Biochemist: The target is the gntR-type helix-turn-helix domain of the transcriptional regulator BphR from Paraburkholderia xenovorans.

Target sequence: RSLIEATFQRLRADIVEGRLAAGSRLAIEDLKSRYEVSGGTVREALSLLVANNLVQTQAQRGFHVTPM

Starting nanobody, numbered sequentially: QVQLVESGGGVVQPGRSLRLSCAASGSTSSLFLMGWYRQAPGKQRELVASILSLGGYTNYADSVKGRFTISRDNSKNTMYLQMNSLKPEDTAVYYCYALAFDEEDEDSDEIYMYWGQGTQVTVSS

Predicted structure:
């Protein structure tokens, strides 16, 4: 059980339960504060969410919760 | 910067196999996802498969599940797409792509996308 996995699960839960709105921008600085983890940990969690299609990413646009 | 070079494309008969390779060079330590898109004439570019650097998690388009396998050799910075049971519908230019975080600032939201030049795959009798 890693900090990355724990952060991934918390972020996934917040997305699935609507606490982080579909289509909304996910800023690393905000997620660091929300989950009290490093920027690196947030990055790794976000990459796992991209692989699971819960988060989308675009060059120069950062990360967004997948729209419904 | 990152450069991606595809190889392994060609002309094959239906039911045969090909393996595509994508070699990454340059500033590769920040790559977090690699994968393949394809584009047939007159169609939009579509995702085929992707692989995450962390944990090796993979994702496939429904049209290729069970036939194509994506893999990565981290020691060579090379990604592969094994394409089995090829169909005429698989005919397309296949593009390697990669996503990277900003290397200089781990707090940055910047995502960089890199594309290869493409390799032709033609499946015909």
């Amino acid at each position: 059980r890693s900090l990355i996995e724990a952060t991934f699960q918390r972020l996934r839960a917040d997305i699935v339960e609507g606490r982080l709105a579909a289509g909304s921008r996910l800023a690393i600085e905000d997620l660091k504060s929300r989950y009290e983890v490093s920027g690196g940990t947030v990055r790794e969690a976000l990459s796992l969410l991209v692989a699971n299609n819960l988060v989308q990413t675009q060059a120069q646009r950062g990360f967004h919760v997948t729209p419904m | 910067q990152v450069q991606l070079v595809e190889s392994g494309g060609g002309v094959v008969q239906p039911g045969r196999s090909l393996r595509l390779s994508c070699a990454a060079s340059g500033s590769t330590s920040s790559l977090f996802l690699m994968g393949w898109y394809r584009q047939a004439p007159g169609k939009q570019r579509e995702l085929v498969a992707s692989i995450l650097s962390l944990g090796g998690y993979t994702n496939y388009a429904d049209s290729v599940k069970g036939r194509f396998t994506i893999s990565r050799d981290n020691s060579k910075n090379t990604m592969y797409l094994q394409m089995n049971s090829l169909k005429p519908e698989d005919t397309a230019v296949y593009y390697c792509y990669a996503l990277a975080f900003d290397e200089e600032d781990e707090d940055s939201d910047e995502i960089y996308m890199y594309w290869g030049q493409g390799t032709q795959v033609t499946v015909s009798s």

Structural biologist: All structures and binding outcomes here are computed predictions, not laboratory measurements.

Biochemist: What happens with F32N in the nanobody's CDR1, together with F101L, D102E and D109S in CDR3?

Structural biologist: Predicted binding is greatly reduced, and the candidate has no reliable placement on the target. In the parent sequence, F32 and F101 rest against target F63, D102 makes a backbone hydrogen bond with target R43, and D109 forms a salt bridge with target R25. Removing aromatic rings and a charge pair plausibly costs a lot, but no single mutation can be blamed.

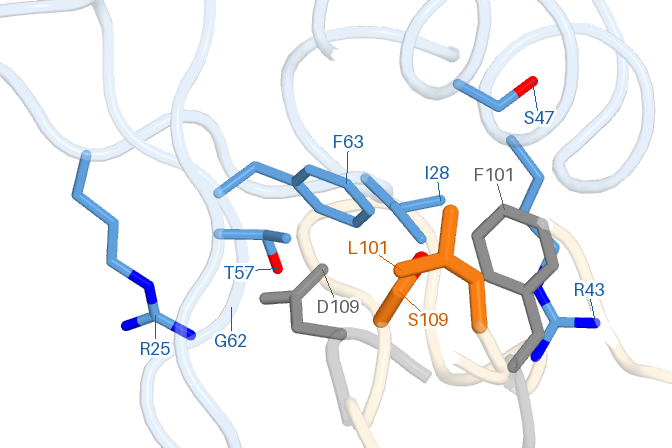
D109S and F101L, overlaid on the parent's pose near target R25, R43 and F63, with old side chains gray, new ones orange and target residues blue. The close-ups each come from a single predicted structure, whose polar contacts are dashed; a bond that most other predictions lack is treated as absent in the text.

Biochemist: How about F32M and L33I in CDR1, with Y97W and E106T in CDR3?

Structural biologist: This set is predicted to be beneficial and becomes the parent sequence. The pose shifts. Residue 32 moves from target F63 to E44, and residue 33, which only grazed target V50, now sits against S47 and L48. W97 covers target V50 and A51, where tyrosine had no stable contact. T106 gives up the glutamate's hydrogen bonds to target G40 and R43. In the framework, Y37 gains a hydrogen bond to the backbone of target A51, and L47 meets A51 and N52. Better nonpolar coverage of this helix may explain the gain, though the credit belongs to the group.

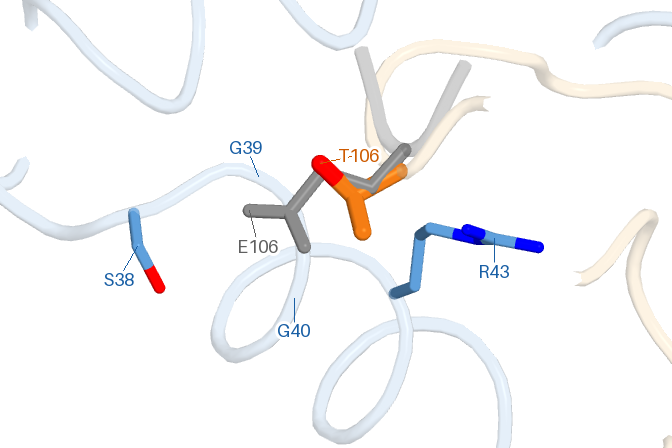
E106T beside target G39, G40 and R43.

Biochemist: And Y57D in CDR2 with L99M in CDR3?

Structural biologist: The pair is predicted to be strongly deleterious, with no trustworthy complex, so the parent stays. Y57 lies against target E5 and L48, and L99 against target V50. Aspartate would remove a broad ring and put negative charge near E5, although the methionine could also contribute.

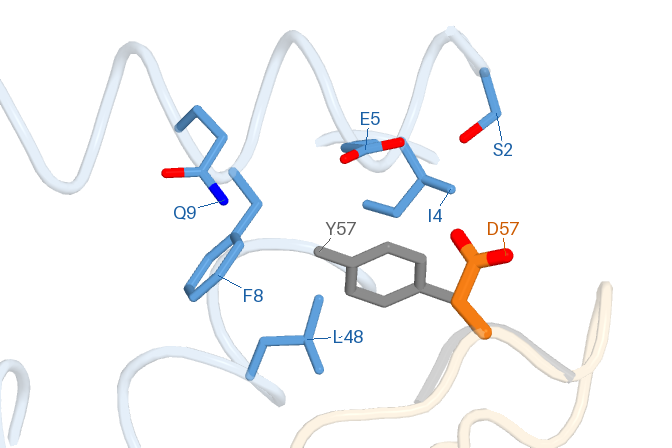
Y57D overlaid on the parent's pose near target E5, F8 and L48.

Biochemist: What about I33L, plus L52V in CDR2 and T106P and I111V in CDR3?

Structural biologist: Predicted binding falls sharply, and none is kept. Residue 33 slides from target S47 and L48 to V50 and A51. The shorter V52 keeps target L48 but loses I4 and E44. V111 holds target F63 but lets go of T57 and Q60, including a backbone hydrogen bond to the latter. P106 gains a backbone hydrogen bond with target R43, while framework Y37 loses its bond to A51. The fit seems to loosen in several places at once.

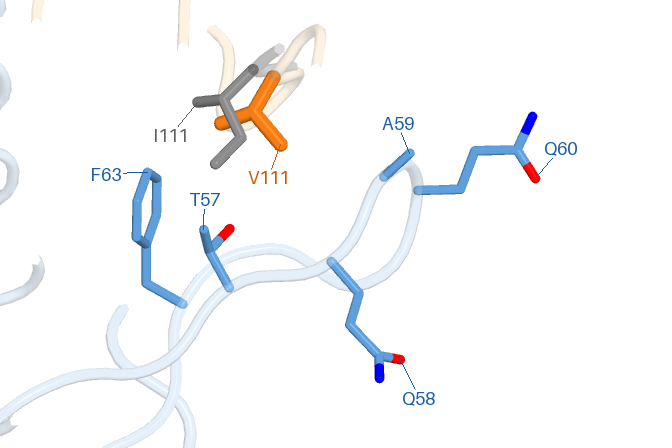
I111V with target T57, Q60 and F63.

Biochemist: Suppose Y57D is paired with S108D in CDR3.

Structural biologist: That is predicted to be highly deleterious too, and the binding mode becomes uncertain. S108 only brushes target I28 and R43, whereas Y57 has firm contacts with target E5 and L48. Y57D is common to both candidates that carry an aspartate there and makes a likely culprit, but neither isolates it.

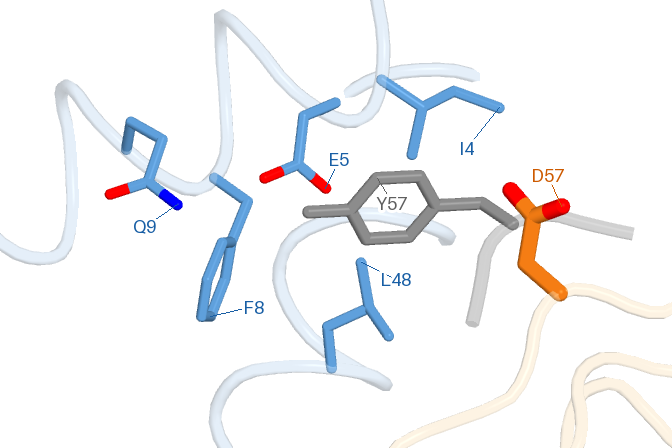
Y57D near target E5, F8 and L48.

Biochemist: What do I33V and the CDR3 mutation D105T do?

Structural biologist: They greatly reduce predicted binding, leaving no dependable pose, so the parent stands. Valine would shorten the side chain that meets target S47 and L48. D105 makes a backbone hydrogen bond with target R43, and a branched threonine might reshape that part of the loop. The effects cannot be separated here.

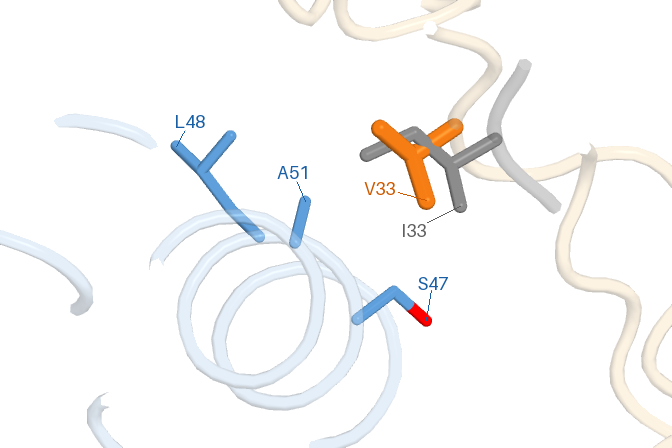
I33V beside target S47, L48 and A51.

Biochemist: And N59E alone, in CDR2?

Structural biologist: Predicted binding is improved, and E59 joins the parent sequence. The asparagine hydrogen-bonded to target N52. Glutamate instead lies along target F8 and forms a salt bridge with R12. Its extra length and negative charge appear well suited to reaching that arginine. Elsewhere, nanobody M32 gains contact with target S47.

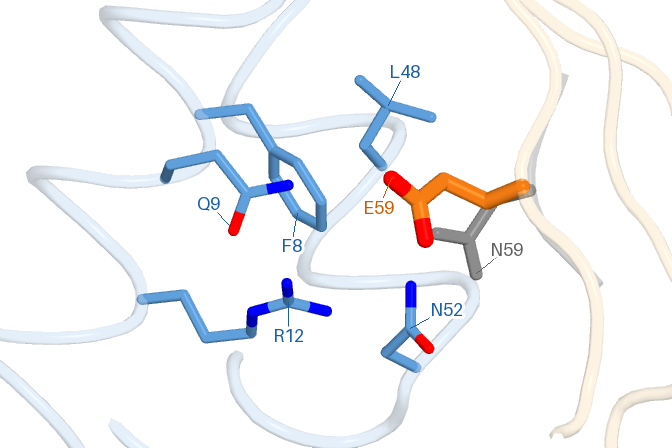
N59E with target F8, R12 and N52.

Biochemist: What does Y57R do?

Structural biologist: It is predicted to be severely deleterious and is dropped, as the candidate cannot be placed with confidence. Y57 now rests against target E5, F8 and L48. Arginine might seem a partner for E5, but both charges have now fared badly here. I infer that this site favors a flat, largely nonpolar ring against F8 and L48.

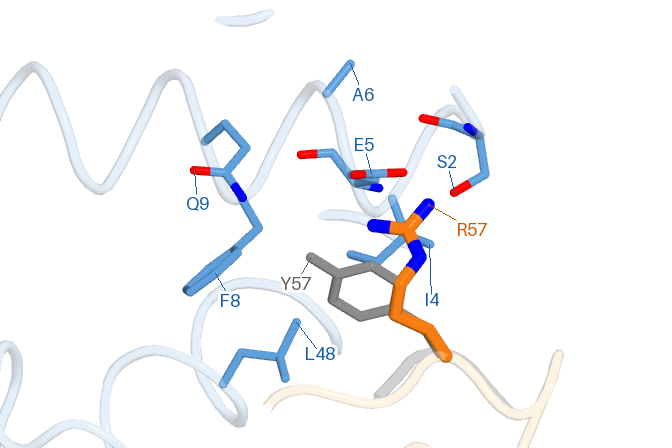
Y57R overlaid on the parent's pose near target E5, F8 and L48.

Biochemist: How does I33V fare by itself?

Structural biologist: Predicted binding is much reduced, so isoleucine stays. Valine still touches target S47 but no longer reaches L48. Farther away, nanobody D109 loses its salt bridge with target R25. A single methyl group thus seems important for seating the nanobody, and its loss could suffice to explain the result with D105T.

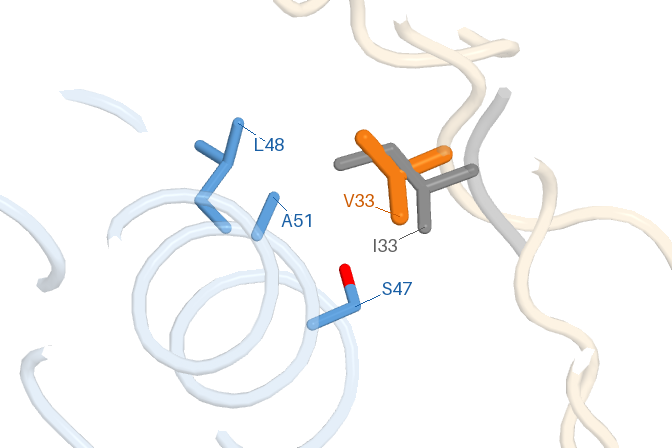
I33V with target S47, L48 and A51.

Biochemist: What about Y112S in CDR3?

Structural biologist: The mutation is predicted to be beneficial and is carried forward. Tyrosine and serine both merely skim target Q60, and nanobody T106 loses its contact with target G39. The contacts do not explain this gain.

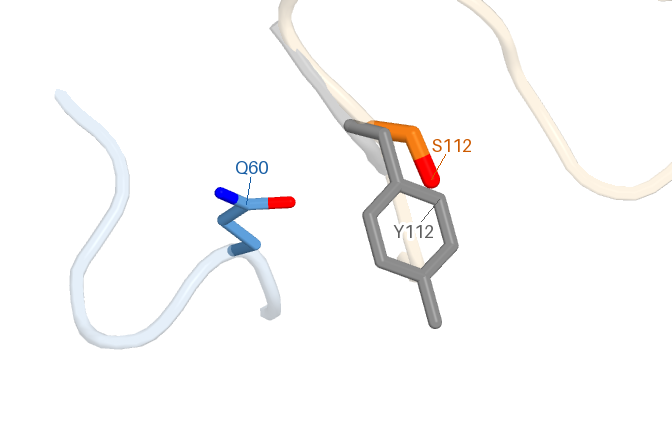
Y112S near target Q60.

Biochemist: And S50R in CDR2?

Structural biologist: Here predicted binding drops steeply, and the parent is retained. The serine sits at the fringe of target L48 and A51, while arginine only grazes N53 in a shifted pose. Nanobody I33 loses target S47 and L48, and Y37 loses its hydrogen bond to A51. There is probably too little room for a long, charged side chain, so a residue with little contact can still matter by being small.

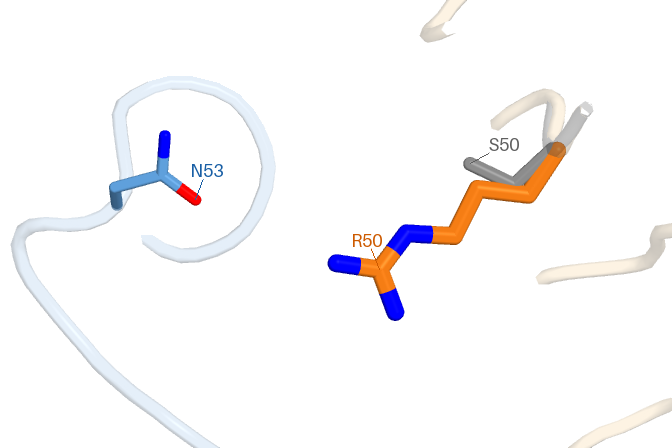
S50R near target N53, with the parent overlaid on the candidate's pose.

Biochemist: What happens with S108M?

Structural biologist: It is predicted to be deleterious and is not kept. Methionine reaches target Q60, whereas serine lightly touched I28 and R43. However, nanobody E59 loses its salt bridge with target R12, Y57 trades target F8 for I4, and D102 loses its backbone hydrogen bond with R43. The new contacts apparently fail to make up for these losses.

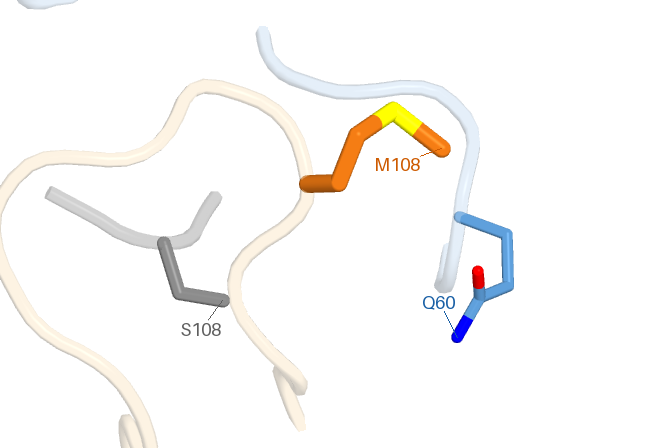
S108M near target Q60, with the parent overlaid on the candidate's pose.

Biochemist: How about D107K together with I111V?

Structural biologist: Predicted binding improves, making this the parent sequence. D107 formed a salt bridge with target K32, while the lysine only skirts I28 and E29. V111 keeps target T57 but gives up Q60 and F63. Along CDR3, E103 gains a backbone hydrogen bond with target R43 as D102 and T106 lose theirs. The loop may settle more comfortably, but the contacts offer no clear reason, and neither mutation can take sole credit.

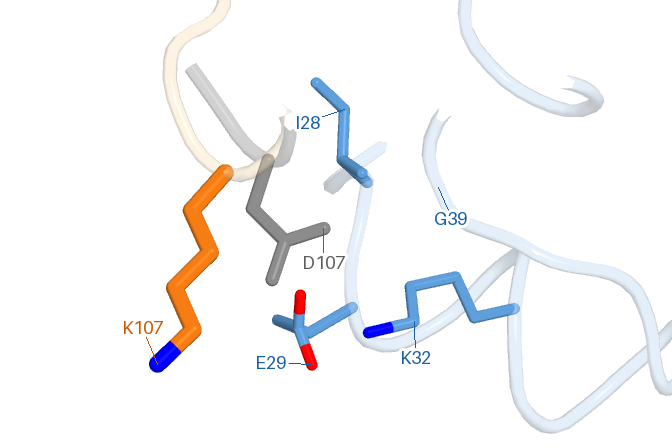
D107K with target I28, E29 and K32.

Biochemist: What does I33W give?

Structural biologist: A large reduction in predicted binding, with no credible pose, so I33 remains. Isoleucine fits against target S47 and L48, and an indole ring is probably too bulky for that space. Together with valine, this suggests a narrow size preference.

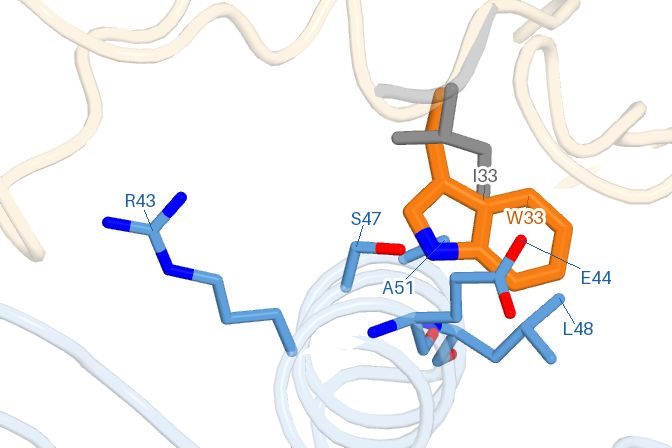
I33W overlaid on the parent's pose near target E44, S47 and L48.

Biochemist: And I33G with E104L in CDR3?

Structural biologist: The combination is predicted to be strongly deleterious, and the complex is again poorly defined. The parent stays. Glycine removes the whole side chain that meets target S47 and L48, while E104 has only a faint contact with target R43. Given the valine result I suspect the glycine, though leucine is not cleared.

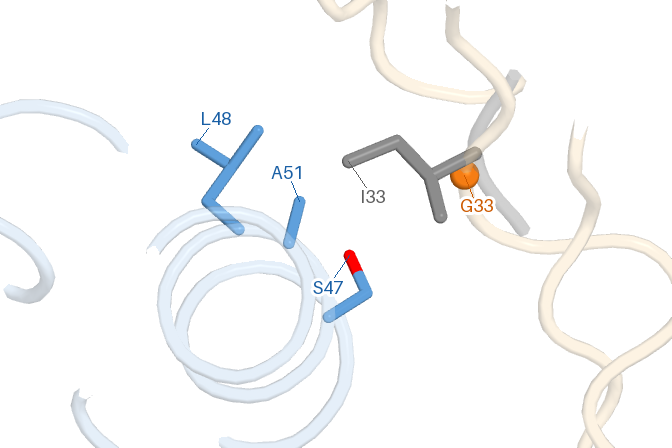
I33G beside target S47, L48 and A51.

Biochemist: What about S108E?

Structural biologist: Predicted binding is reduced, so serine is kept. In this parent, S108 makes a backbone hydrogen bond with target R43. Glutamate only brushes I28 and R43, despite its complementary charge. Nanobody E103 and D105 also lose their bonds to R43, and E59 its salt bridge with target R12. As with methionine, a longer side chain seems to disturb the loop and contacts well beyond it.

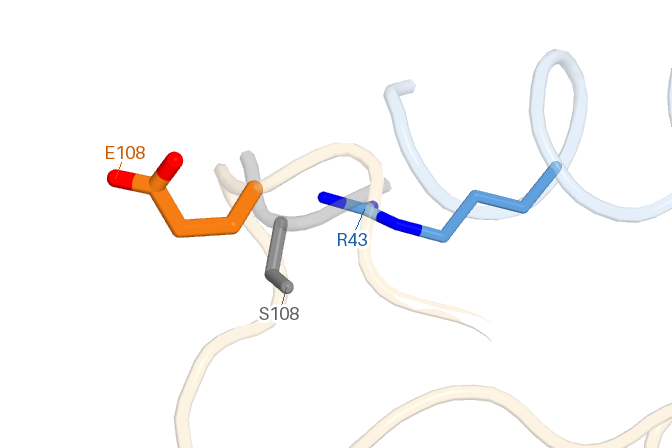
S108E beside target R43.

Biochemist: Which design comes out best overall?

Structural biologist: The one carrying F32M, L33I, N59E, Y97W, E106T, D107K, I111V and Y112S. Its predicted binding is greatly improved over the start, and its interface is modelled with confidence.

Final sequence: QVQLVESGGGVVQPGRSLRLSCAASGSTSSLMIMGWYRQAPGKQRELVASILSLGGYTEYADSVKGRFTISRDNSKNTMYLQMNSLKPEDTAVYYCWALAFDEEDTKSDEVSMYWGQGTQVTVSS

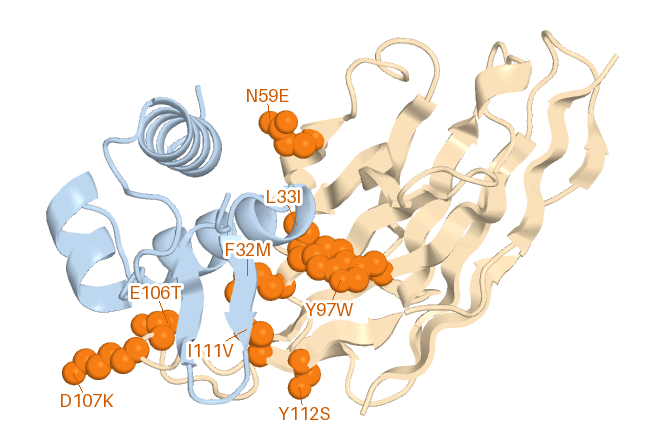
The whole final complex, with the target pale blue, the nanobody pale orange and side chains that differ from the start as orange spheres.

Biochemist: So what does this target want from a binder?

Structural biologist: The predictions favor close, mostly nonpolar coverage of the target helix from R43 to N52, supplied by nanobody M32, I33, L47, L52, W97 and L99, with Y37 hydrogen-bonding to the backbone of target A51. Position 33 is especially selective for isoleucine. Beside it, they favor an aromatic residue at 57 against target F8 and L48, and glutamate at 59 paired with target R12. In CDR3, E103, D105 and S108 make backbone hydrogen bonds with target R43, F101 rests against R43 and F63, and D109 pairs with R25.

They argue against shrinking or enlarging residue 33, putting charge at 57, and replacing the small serines at 50 and 108 with long side chains. A nearby opposite charge on the target is not enough to justify a mutation that disturbs the fit.